# Tuning a nanobody against a DUF2960 family protein

The target is a DUF2960 family protein from Gammaproteobacteria.

Target sequence: MARIVRYTYKSETKEIPFSFREFHGPFEAAAAAEGIDISDFDTMLKQVEMASNNPGAVKDFRHSYFTKLGFSKVRFVKED

Starting nanobody, numbered sequentially along the chain: EVQLVESGGGLVQPGRSLTLSCAASGFTISDNYVGWYRQAPGKQRELVAAILDDIIIYADSVKGRFTISRDNAKNSIYLQMNSLRPEDTALYYCAAFLADRNKLYWGQGTQVTVSS

Predicted structure:
């Protein structure tokens, strides 16, 4: 069963289907749906995750980055 | 044009110190991710230290020995490397992620060799 991601991008709210086969999480799926290439960001942040014992800082930085891109309220939702 | 230029590498004895510098041009380091990476022969490039906004991250292997810093007035980042060990031998790269371009930029690298 595919999950649904709901997000707001520059005042427009959308829902998209989601699969962990394609994306690490809902932020990555939302960026792809808006045609925003985040591959360099993802590569850099994965290297930080591999080296670091501070996963909270990595999570906060990812959230801050996506907020700066114009995303908000990015989350999984029920299909109903 | 975005450029990152490393300097300060060299040959040093174990236990000694070096300071690496990275001069940035074409962007402002205060608003971006900046970091130092290294790659030893036959190994993958690995993170050494980074500044993510106002949070500093160190690889476990260098904690307590290396210090990353930045000087916004000179648009430069630094890596102070103390108590150097032979396993710190590597090509050291400065890197920056520019959010407005969604792109990770690399310098050319500066060689650090720690040997008796």
């Amino acid at each position: 069963m595919a999950r649904i991601v709901r997000y707001t991008y520059k005042s427009e709210t959308k829902e998209i289907p989601f699969s962990f086969r394609e994306f690490h999480g809902p932020f990555e799926a939302a960026a792809a749906a808006e045609g925003i290439d985040i591959s360099d960001f993802d590569t850099m942040l994965k290297q930080v995750e591999m080296a670091s014992n501070n996963p909270g800082a990595v999570k906060d930085f990812r959230h801050s980055y996506f907020t700066k891109l114009g995303f908000s309220k990015v989350r999984f939702v029920k299909e109903d | 044009e975005v450029q990152l230029v490393e300097s300060g590498g060299g040959l040093v004895q174990p236990g000694r110190s070096l300071t690496l510098s990275c001069a940035a041009s074409g962007f402002t380091i205060s608003d971006n991710y900046v970091g130092w990476y290294r790659q030893a022969p036959g190994k993958q490039r690995e993170l050494v230290a980074a500044i993510l906004d106002d949070i500093i991250i160190y690889a476990d292997s260098v904690k307590g020995r290396f210090t990353i810093s930045r000087d916004n007035a000179k648009n430069s980042i630094y890596l102070q490397m103390n108590s150097l060990r032979p396993e710190d031998t590597a090509l050291y790269y400065c890197a920056a992620f520019l959010a407005d371009r969604n792109k990770l930029y690399w310098g050319q690298g500066t060689q650090v060799t720690v040997s008796s």

Every structure and binding outcome here is computed, not measured.

## Design 1: p.Leu52Ile and p.Phe97Gln

Here we examine p.Leu52Ile with p.Phe97Gln, and predicted binding is diminished. In the starting nanobody, our template, CDR2 residue Leu52 rests on target Val48 and Phe61, while CDR3 residue Phe97 meets target Asp40, Phe41, Met44 and Tyr65. Polar glutamine may suit that largely greasy patch poorly, but the variant has no reliable pose to check.

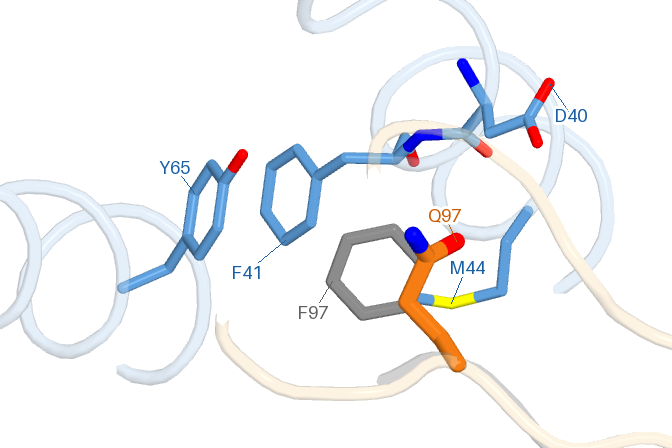
p.Phe97Gln overlaid on the template's pose, with the old side chain gray, the new one orange, and target Asp40, Phe41, Met44 and Tyr65 blue. These views use one predicted model apiece and draw its polar contacts as dashes; only those that persist from model to model count as bonds in the text.

## Design 2: p.Leu52Phe and p.Leu104Ile

In silico, affinity with p.Leu52Phe and p.Leu104Ile is on par with the template, which stays. Binder Phe52 keeps target Phe61 but loses Val48, and binder Asp53 gains a hydrogen bond to target Ser64. In CDR3, Ile104 preserves leucine's backbone hydrogen bond to target Asp40 and its packing against Asp40 and Met44.

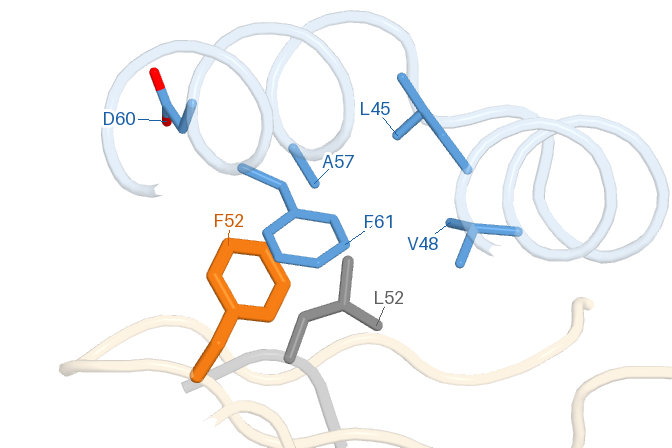
p.Leu52Phe beside target Val48, Ala57 and Phe61.

## Design 3: p.Asp53Leu and p.Phe97Tyr

Combining p.Asp53Leu and p.Phe97Tyr leads to a predicted affinity loss. Leucine cannot form the salt bridge that binder Asp53 makes with target Lys68, and tyrosine brings a hydroxyl to a mostly nonpolar patch. Either could be costly, but the variant cannot be placed with confidence.

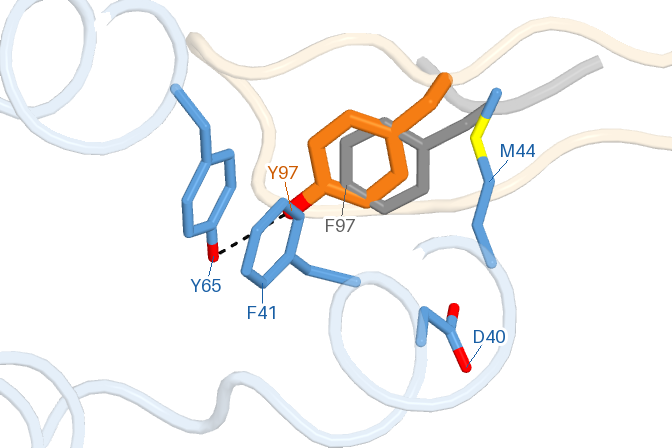
p.Phe97Tyr with target Asp40, Phe41, Met44 and Tyr65.

## Design 4: p.Ile55Phe and p.Leu104Phe

What p.Ile55Phe and p.Leu104Phe do to predicted binding is essentially nothing, so neither is kept. The rings meet the same target residues as their predecessors: Ala57 for CDR2 position 55, Asp40 and Met44 for position 104. The backbone bond to target Asp40 disappears and binder Tyr37 leaves target Gln47, while binder Asn102 reaches target Leu69, perhaps compensating.

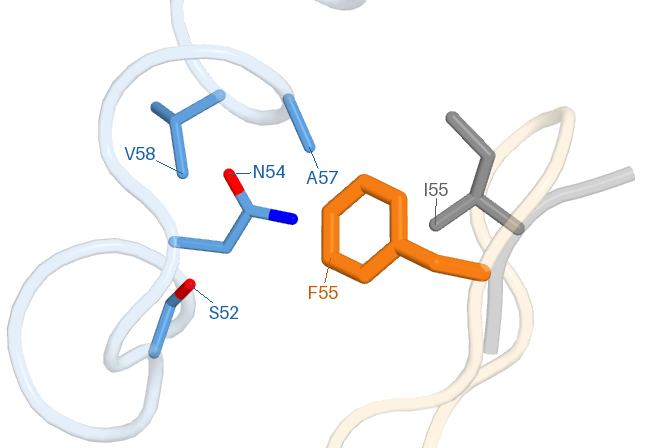
p.Ile55Phe near target Asn54 and Ala57.

## Design 5: p.Asn102Met and p.Leu104Ser

If we introduce p.Asn102Met and p.Leu104Ser, modelled binding holds steady, and the template stays. In CDR3, Met102 trades a hydrogen bond to target Tyr65 for packing against Ile38, Phe41 and Leu69. Binder Ser104 does the reverse, giving up target Met44 and adding a hydrogen bond to Asp40. The exchanges may cancel out.

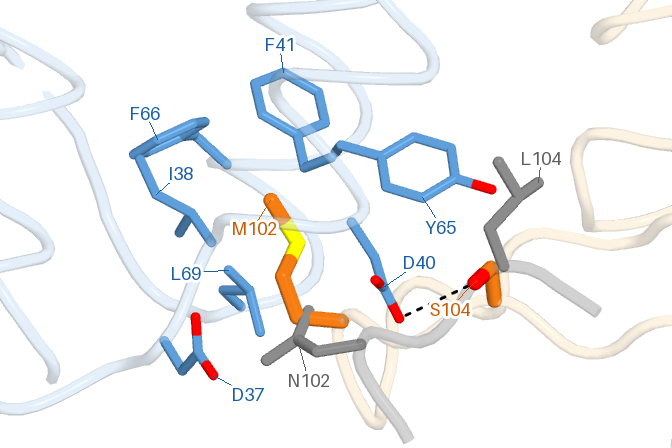
p.Asn102Met and p.Leu104Ser among target Ile38, Asp40, Phe41, Tyr65 and Leu69.

## Design 6: p.Ile55Val and p.Tyr58Phe

Looking at p.Ile55Val with p.Tyr58Phe, the predicted verdict is neutral, and neither is adopted. Binder Val55 still sits against target Ala57, and binder residue 58 only grazes target Ala51 with or without its hydroxyl. The trimmed atoms appear to contribute little.

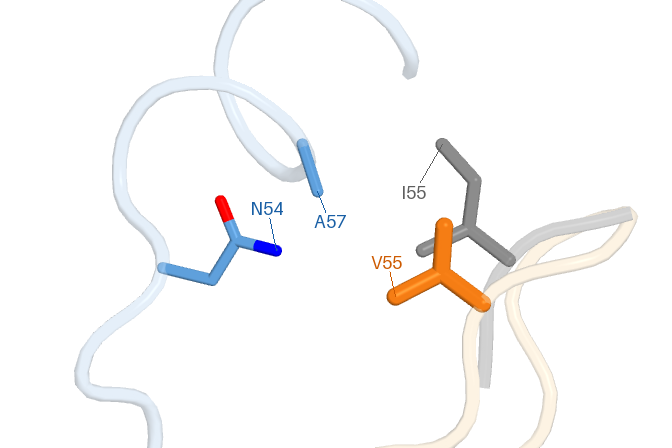
p.Ile55Val beside target Asn54 and Ala57.

## Design 7: p.Leu52Met and p.Ile57Trp

Here we examine p.Leu52Met with p.Ile57Trp, and computed binding is diminished. In the template, both CDR2 side chains lean on target Val48, with Ile57 also touching target Ser52. Tryptophan may be too bulky for that shared space, though without a trustworthy pose neither change can be singled out.

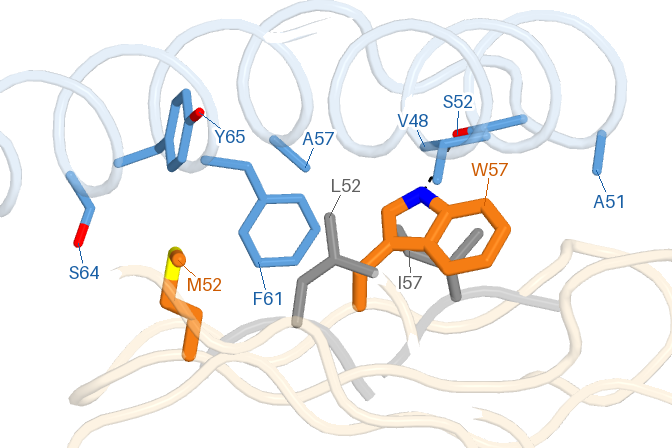
p.Ile57Trp and p.Leu52Met with target Val48, Ser52 and Phe61.

## Design 8: p.Ile55Val and p.Ala99Val

In silico, affinity with p.Ile55Val and p.Ala99Val improves, making this the new template. CDR3 residue Ala99 only brushes target Tyr65, whereas valine packs against both Tyr65 and Lys68. Binder Val55, meanwhile, eases away from target Ala57. The extra methyl groups at position 99 plausibly fill a gap, although that change is not tested alone.

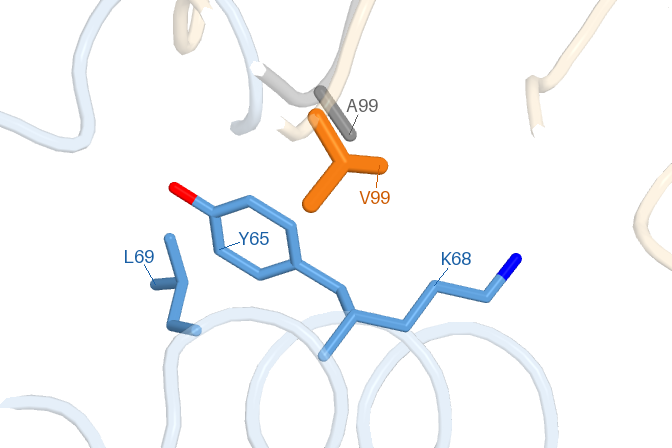
p.Ala99Val beside target Tyr65, Lys68 and Leu69.

## Design 9: p.Asp53Glu and p.Phe97Tyr

Combining p.Asp53Glu and p.Phe97Tyr leads to a large predicted affinity loss. Binder Glu53 retains the template's hydrogen bond to target Ser64 and salt bridge to Lys68. Binder Tyr97 keeps phenylalanine's partners and adds a hydrogen bond to target Tyr65, so the contacts do not explain the drop. Burying a hydroxyl or fitting a longer acid may carry a hidden cost.

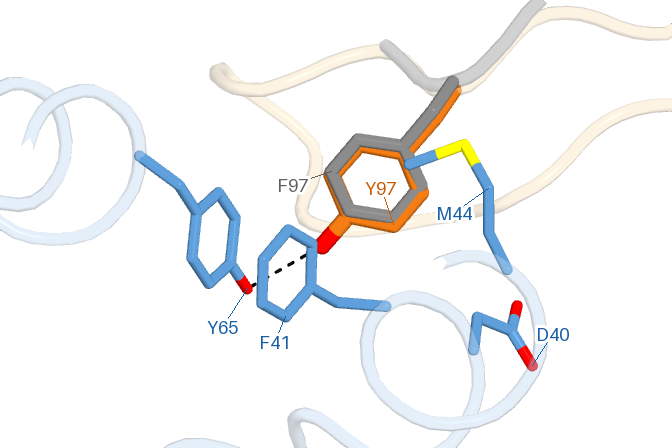
p.Phe97Tyr among target Asp40, Phe41, Met44 and Tyr65.

## Design 10: p.Asp53Tyr and p.Asn102Glu

What p.Asp53Tyr and p.Asn102Glu do to predicted binding is reduce it sharply. Tyrosine removes the charge that pairs with target Lys68. Binder Asn102 hydrogen-bonds to target Tyr65 and the backbone of Asp37, so glutamate could be repelled by that nearby acid. Both explanations are tentative, as no dependable pose emerges.

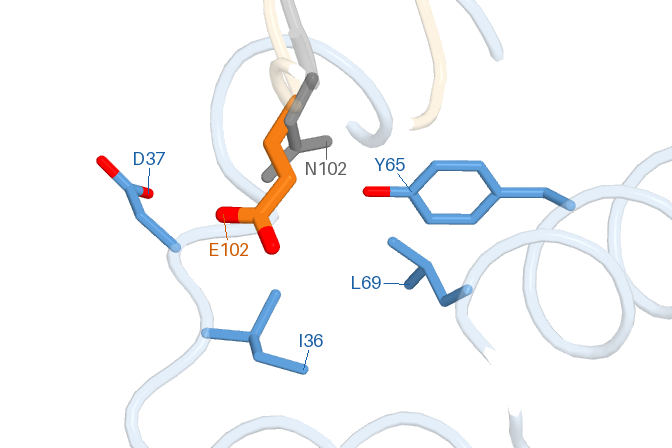
p.Asn102Glu with target Ile36, Asp37, Tyr65 and Leu69.

## Design 11: p.Tyr33Met and p.Ala59Val

If we introduce p.Tyr33Met and p.Ala59Val, we see looser modelled binding. In CDR1, Met33 still touches target Met44 and Phe61, and in CDR2, Val59 settles onto target Ala51. Binder Leu52 gains contacts too, but binder Tyr37, Leu47 and Phe97 lose target Gln47, Ala51 and Met44, respectively. The local fit may come at the expense of the wider interface.

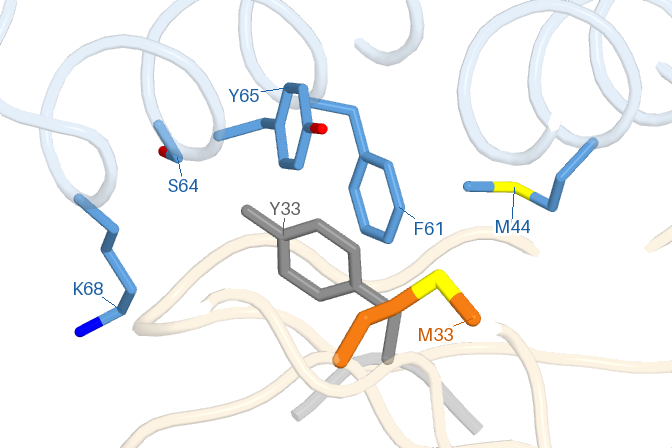
p.Tyr33Met near target Met44, Phe61 and Tyr65.

## Design 12: p.Tyr33Val and p.Asn102Ile

Looking at p.Tyr33Val with p.Asn102Ile, the predicted verdict is unfavorable. Binder Val33 keeps target Met44 and Phe61, while binder Ile102 swaps hydrogen bonds for packing against target Ile36 and Leu69. Binder Leu104 loses its backbone bond to target Asp40. The framework contacts with target Gln47 and Ala51 vanish again, suggesting that the ring of binder Tyr33 helps seat the nanobody.

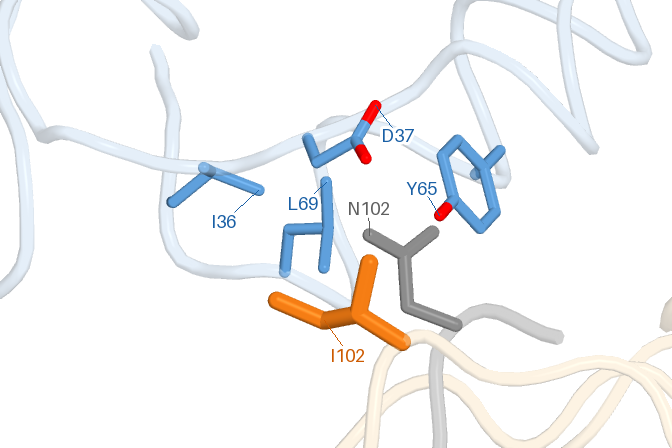
p.Asn102Ile beside target Ile36, Asp37, Tyr65 and Leu69.

## Design 13: p.Ala59Met and p.Asn102Leu

Here we examine p.Ala59Met with p.Asn102Leu, and predicted binding is diminished. Binder Met59, like alanine, only skims target Ala51. Binder Leu102 lies against target Tyr65 and Leu69 but lacks asparagine's hydrogen bonds, and binder Leu104 loses target Met44. A new hydrogen bond between binder Tyr37 and target Gln47 apparently cannot compensate.

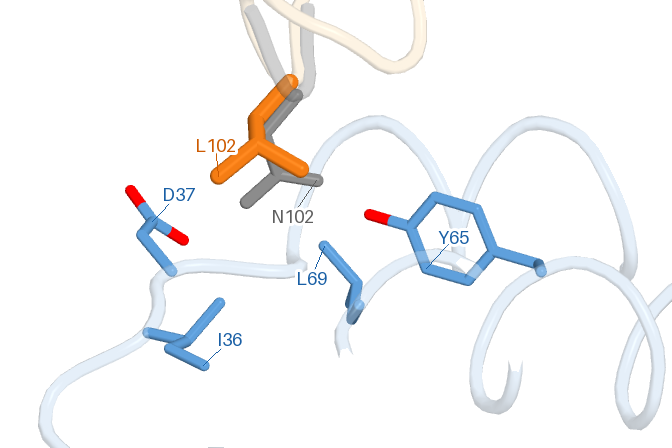
p.Asn102Leu near target Asp37, Tyr65 and Leu69.

## Design 14: p.Ile29Val and p.Phe97Leu

In silico, affinity with p.Ile29Val and p.Phe97Leu improves, and both join the template. CDR1 position 29 makes no lasting target contact in either form. Binder Leu97 reaches the same patch as phenylalanine, and binder Leu52 gains target Ser64, Tyr65 and Lys68. However, binder Asn102 loses its bond to target Asp37, and binder Leu104 leaves target Met44. A smaller residue 97 may let the surfaces settle together, though an indirect effect from Val29 is also possible.

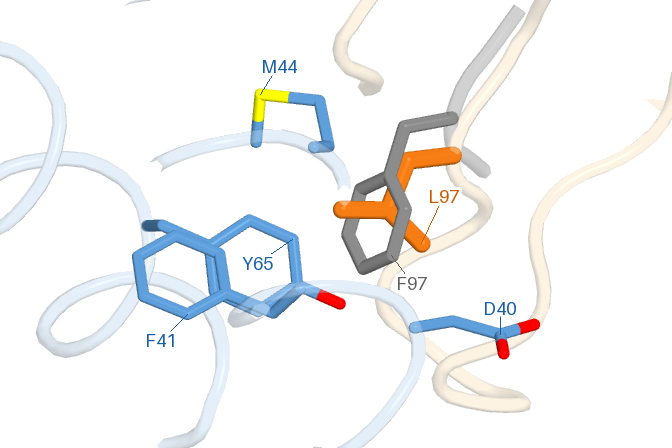
p.Phe97Leu among target Asp40, Phe41, Met44 and Tyr65.

## Design 15: p.Ile57Val and p.Leu104Met

Combining p.Ile57Val and p.Leu104Met leads to a predicted affinity gain, and both are carried forward. Binder Val57 releases target Ser52 but holds the nonpolar Val48, Ala57 and Phe61. Binder Met104 keeps the backbone bond to target Asp40 and recovers Met44, perhaps through its longer, flexible chain. The benefit could come from either change or both.

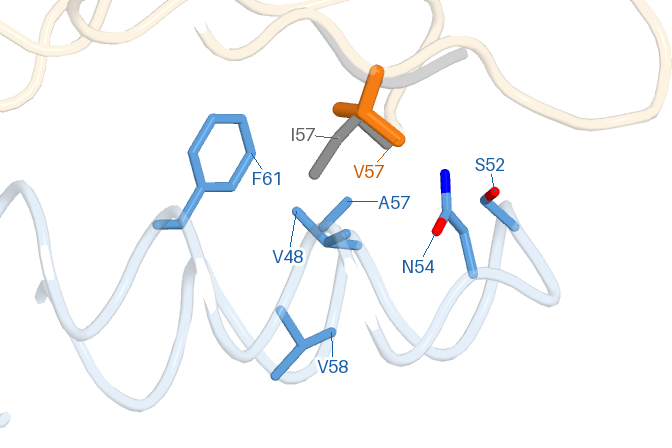
p.Ile57Val beside target Val48, Ser52, Ala57 and Phe61.

## Design 16: p.Asp31Ala and p.Leu98Asn

What p.Asp31Ala and p.Leu98Asn do to predicted binding is reduce it, so the template stands. Before and after, CDR1 position 31 hardly reaches target Lys68, and CDR3 position 98 just brushes target Tyr65. The contacts offer no explanation, though weaker charge attraction or an altered loop shape might.

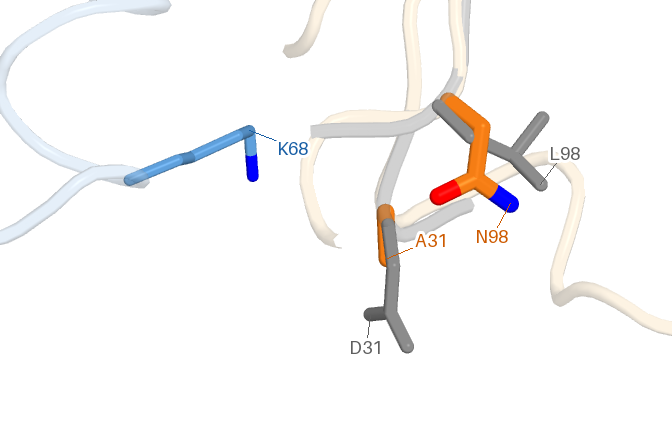
p.Asp31Ala and p.Leu98Asn with target Lys68.

## The resulting nanobody

Design 15 is the best overall, with predicted binding far better than the start. It carries p.Ile29Val, p.Ile55Val, p.Ile57Val, p.Phe97Leu, p.Ala99Val and p.Leu104Met.

Final sequence: EVQLVESGGGLVQPGRSLTLSCAASGFTVSDNYVGWYRQAPGKQRELVAAILDDVIVYADSVKGRFTISRDNAKNSIYLQMNSLRPEDTALYYCAALLVDRNKMYWGQGTQVTVSS

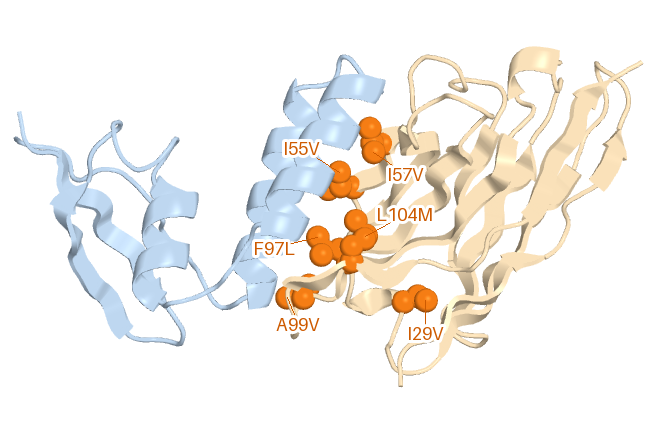
The final complex, with the target pale blue, the binder pale orange and the changed side chains as orange spheres.

## What this target wants

The predictions favor modestly sized nonpolar side chains against the target's helices. In CDR3, Leu97 covers target Asp40, Phe41, Met44 and Tyr65, Val99 meets target Tyr65, Lys68 and Leu69, and Met104 spans target Asp40 and Met44. Binder Leu52, Val55 and Val57 gather around target Phe61 with the aromatic Tyr33, while framework Tyr37 and Leu47 cover target Gln47, Val48 and Ala51.

They also favor keeping short polar anchors: binder Asp53 for target Lys68, and binder Asn102 for target Tyr65. Every design replacing either fares worse, except the neutral pairing of p.Asn102Met with p.Leu104Ser.

Since all changes come in pairs, the warnings are provisional. On the binder, the predictions argue against glutamine or tyrosine at 97, tryptophan at 57, an acid at 102 and losing the ring at 33. Extra contacts alone are no guarantee of tighter predicted binding.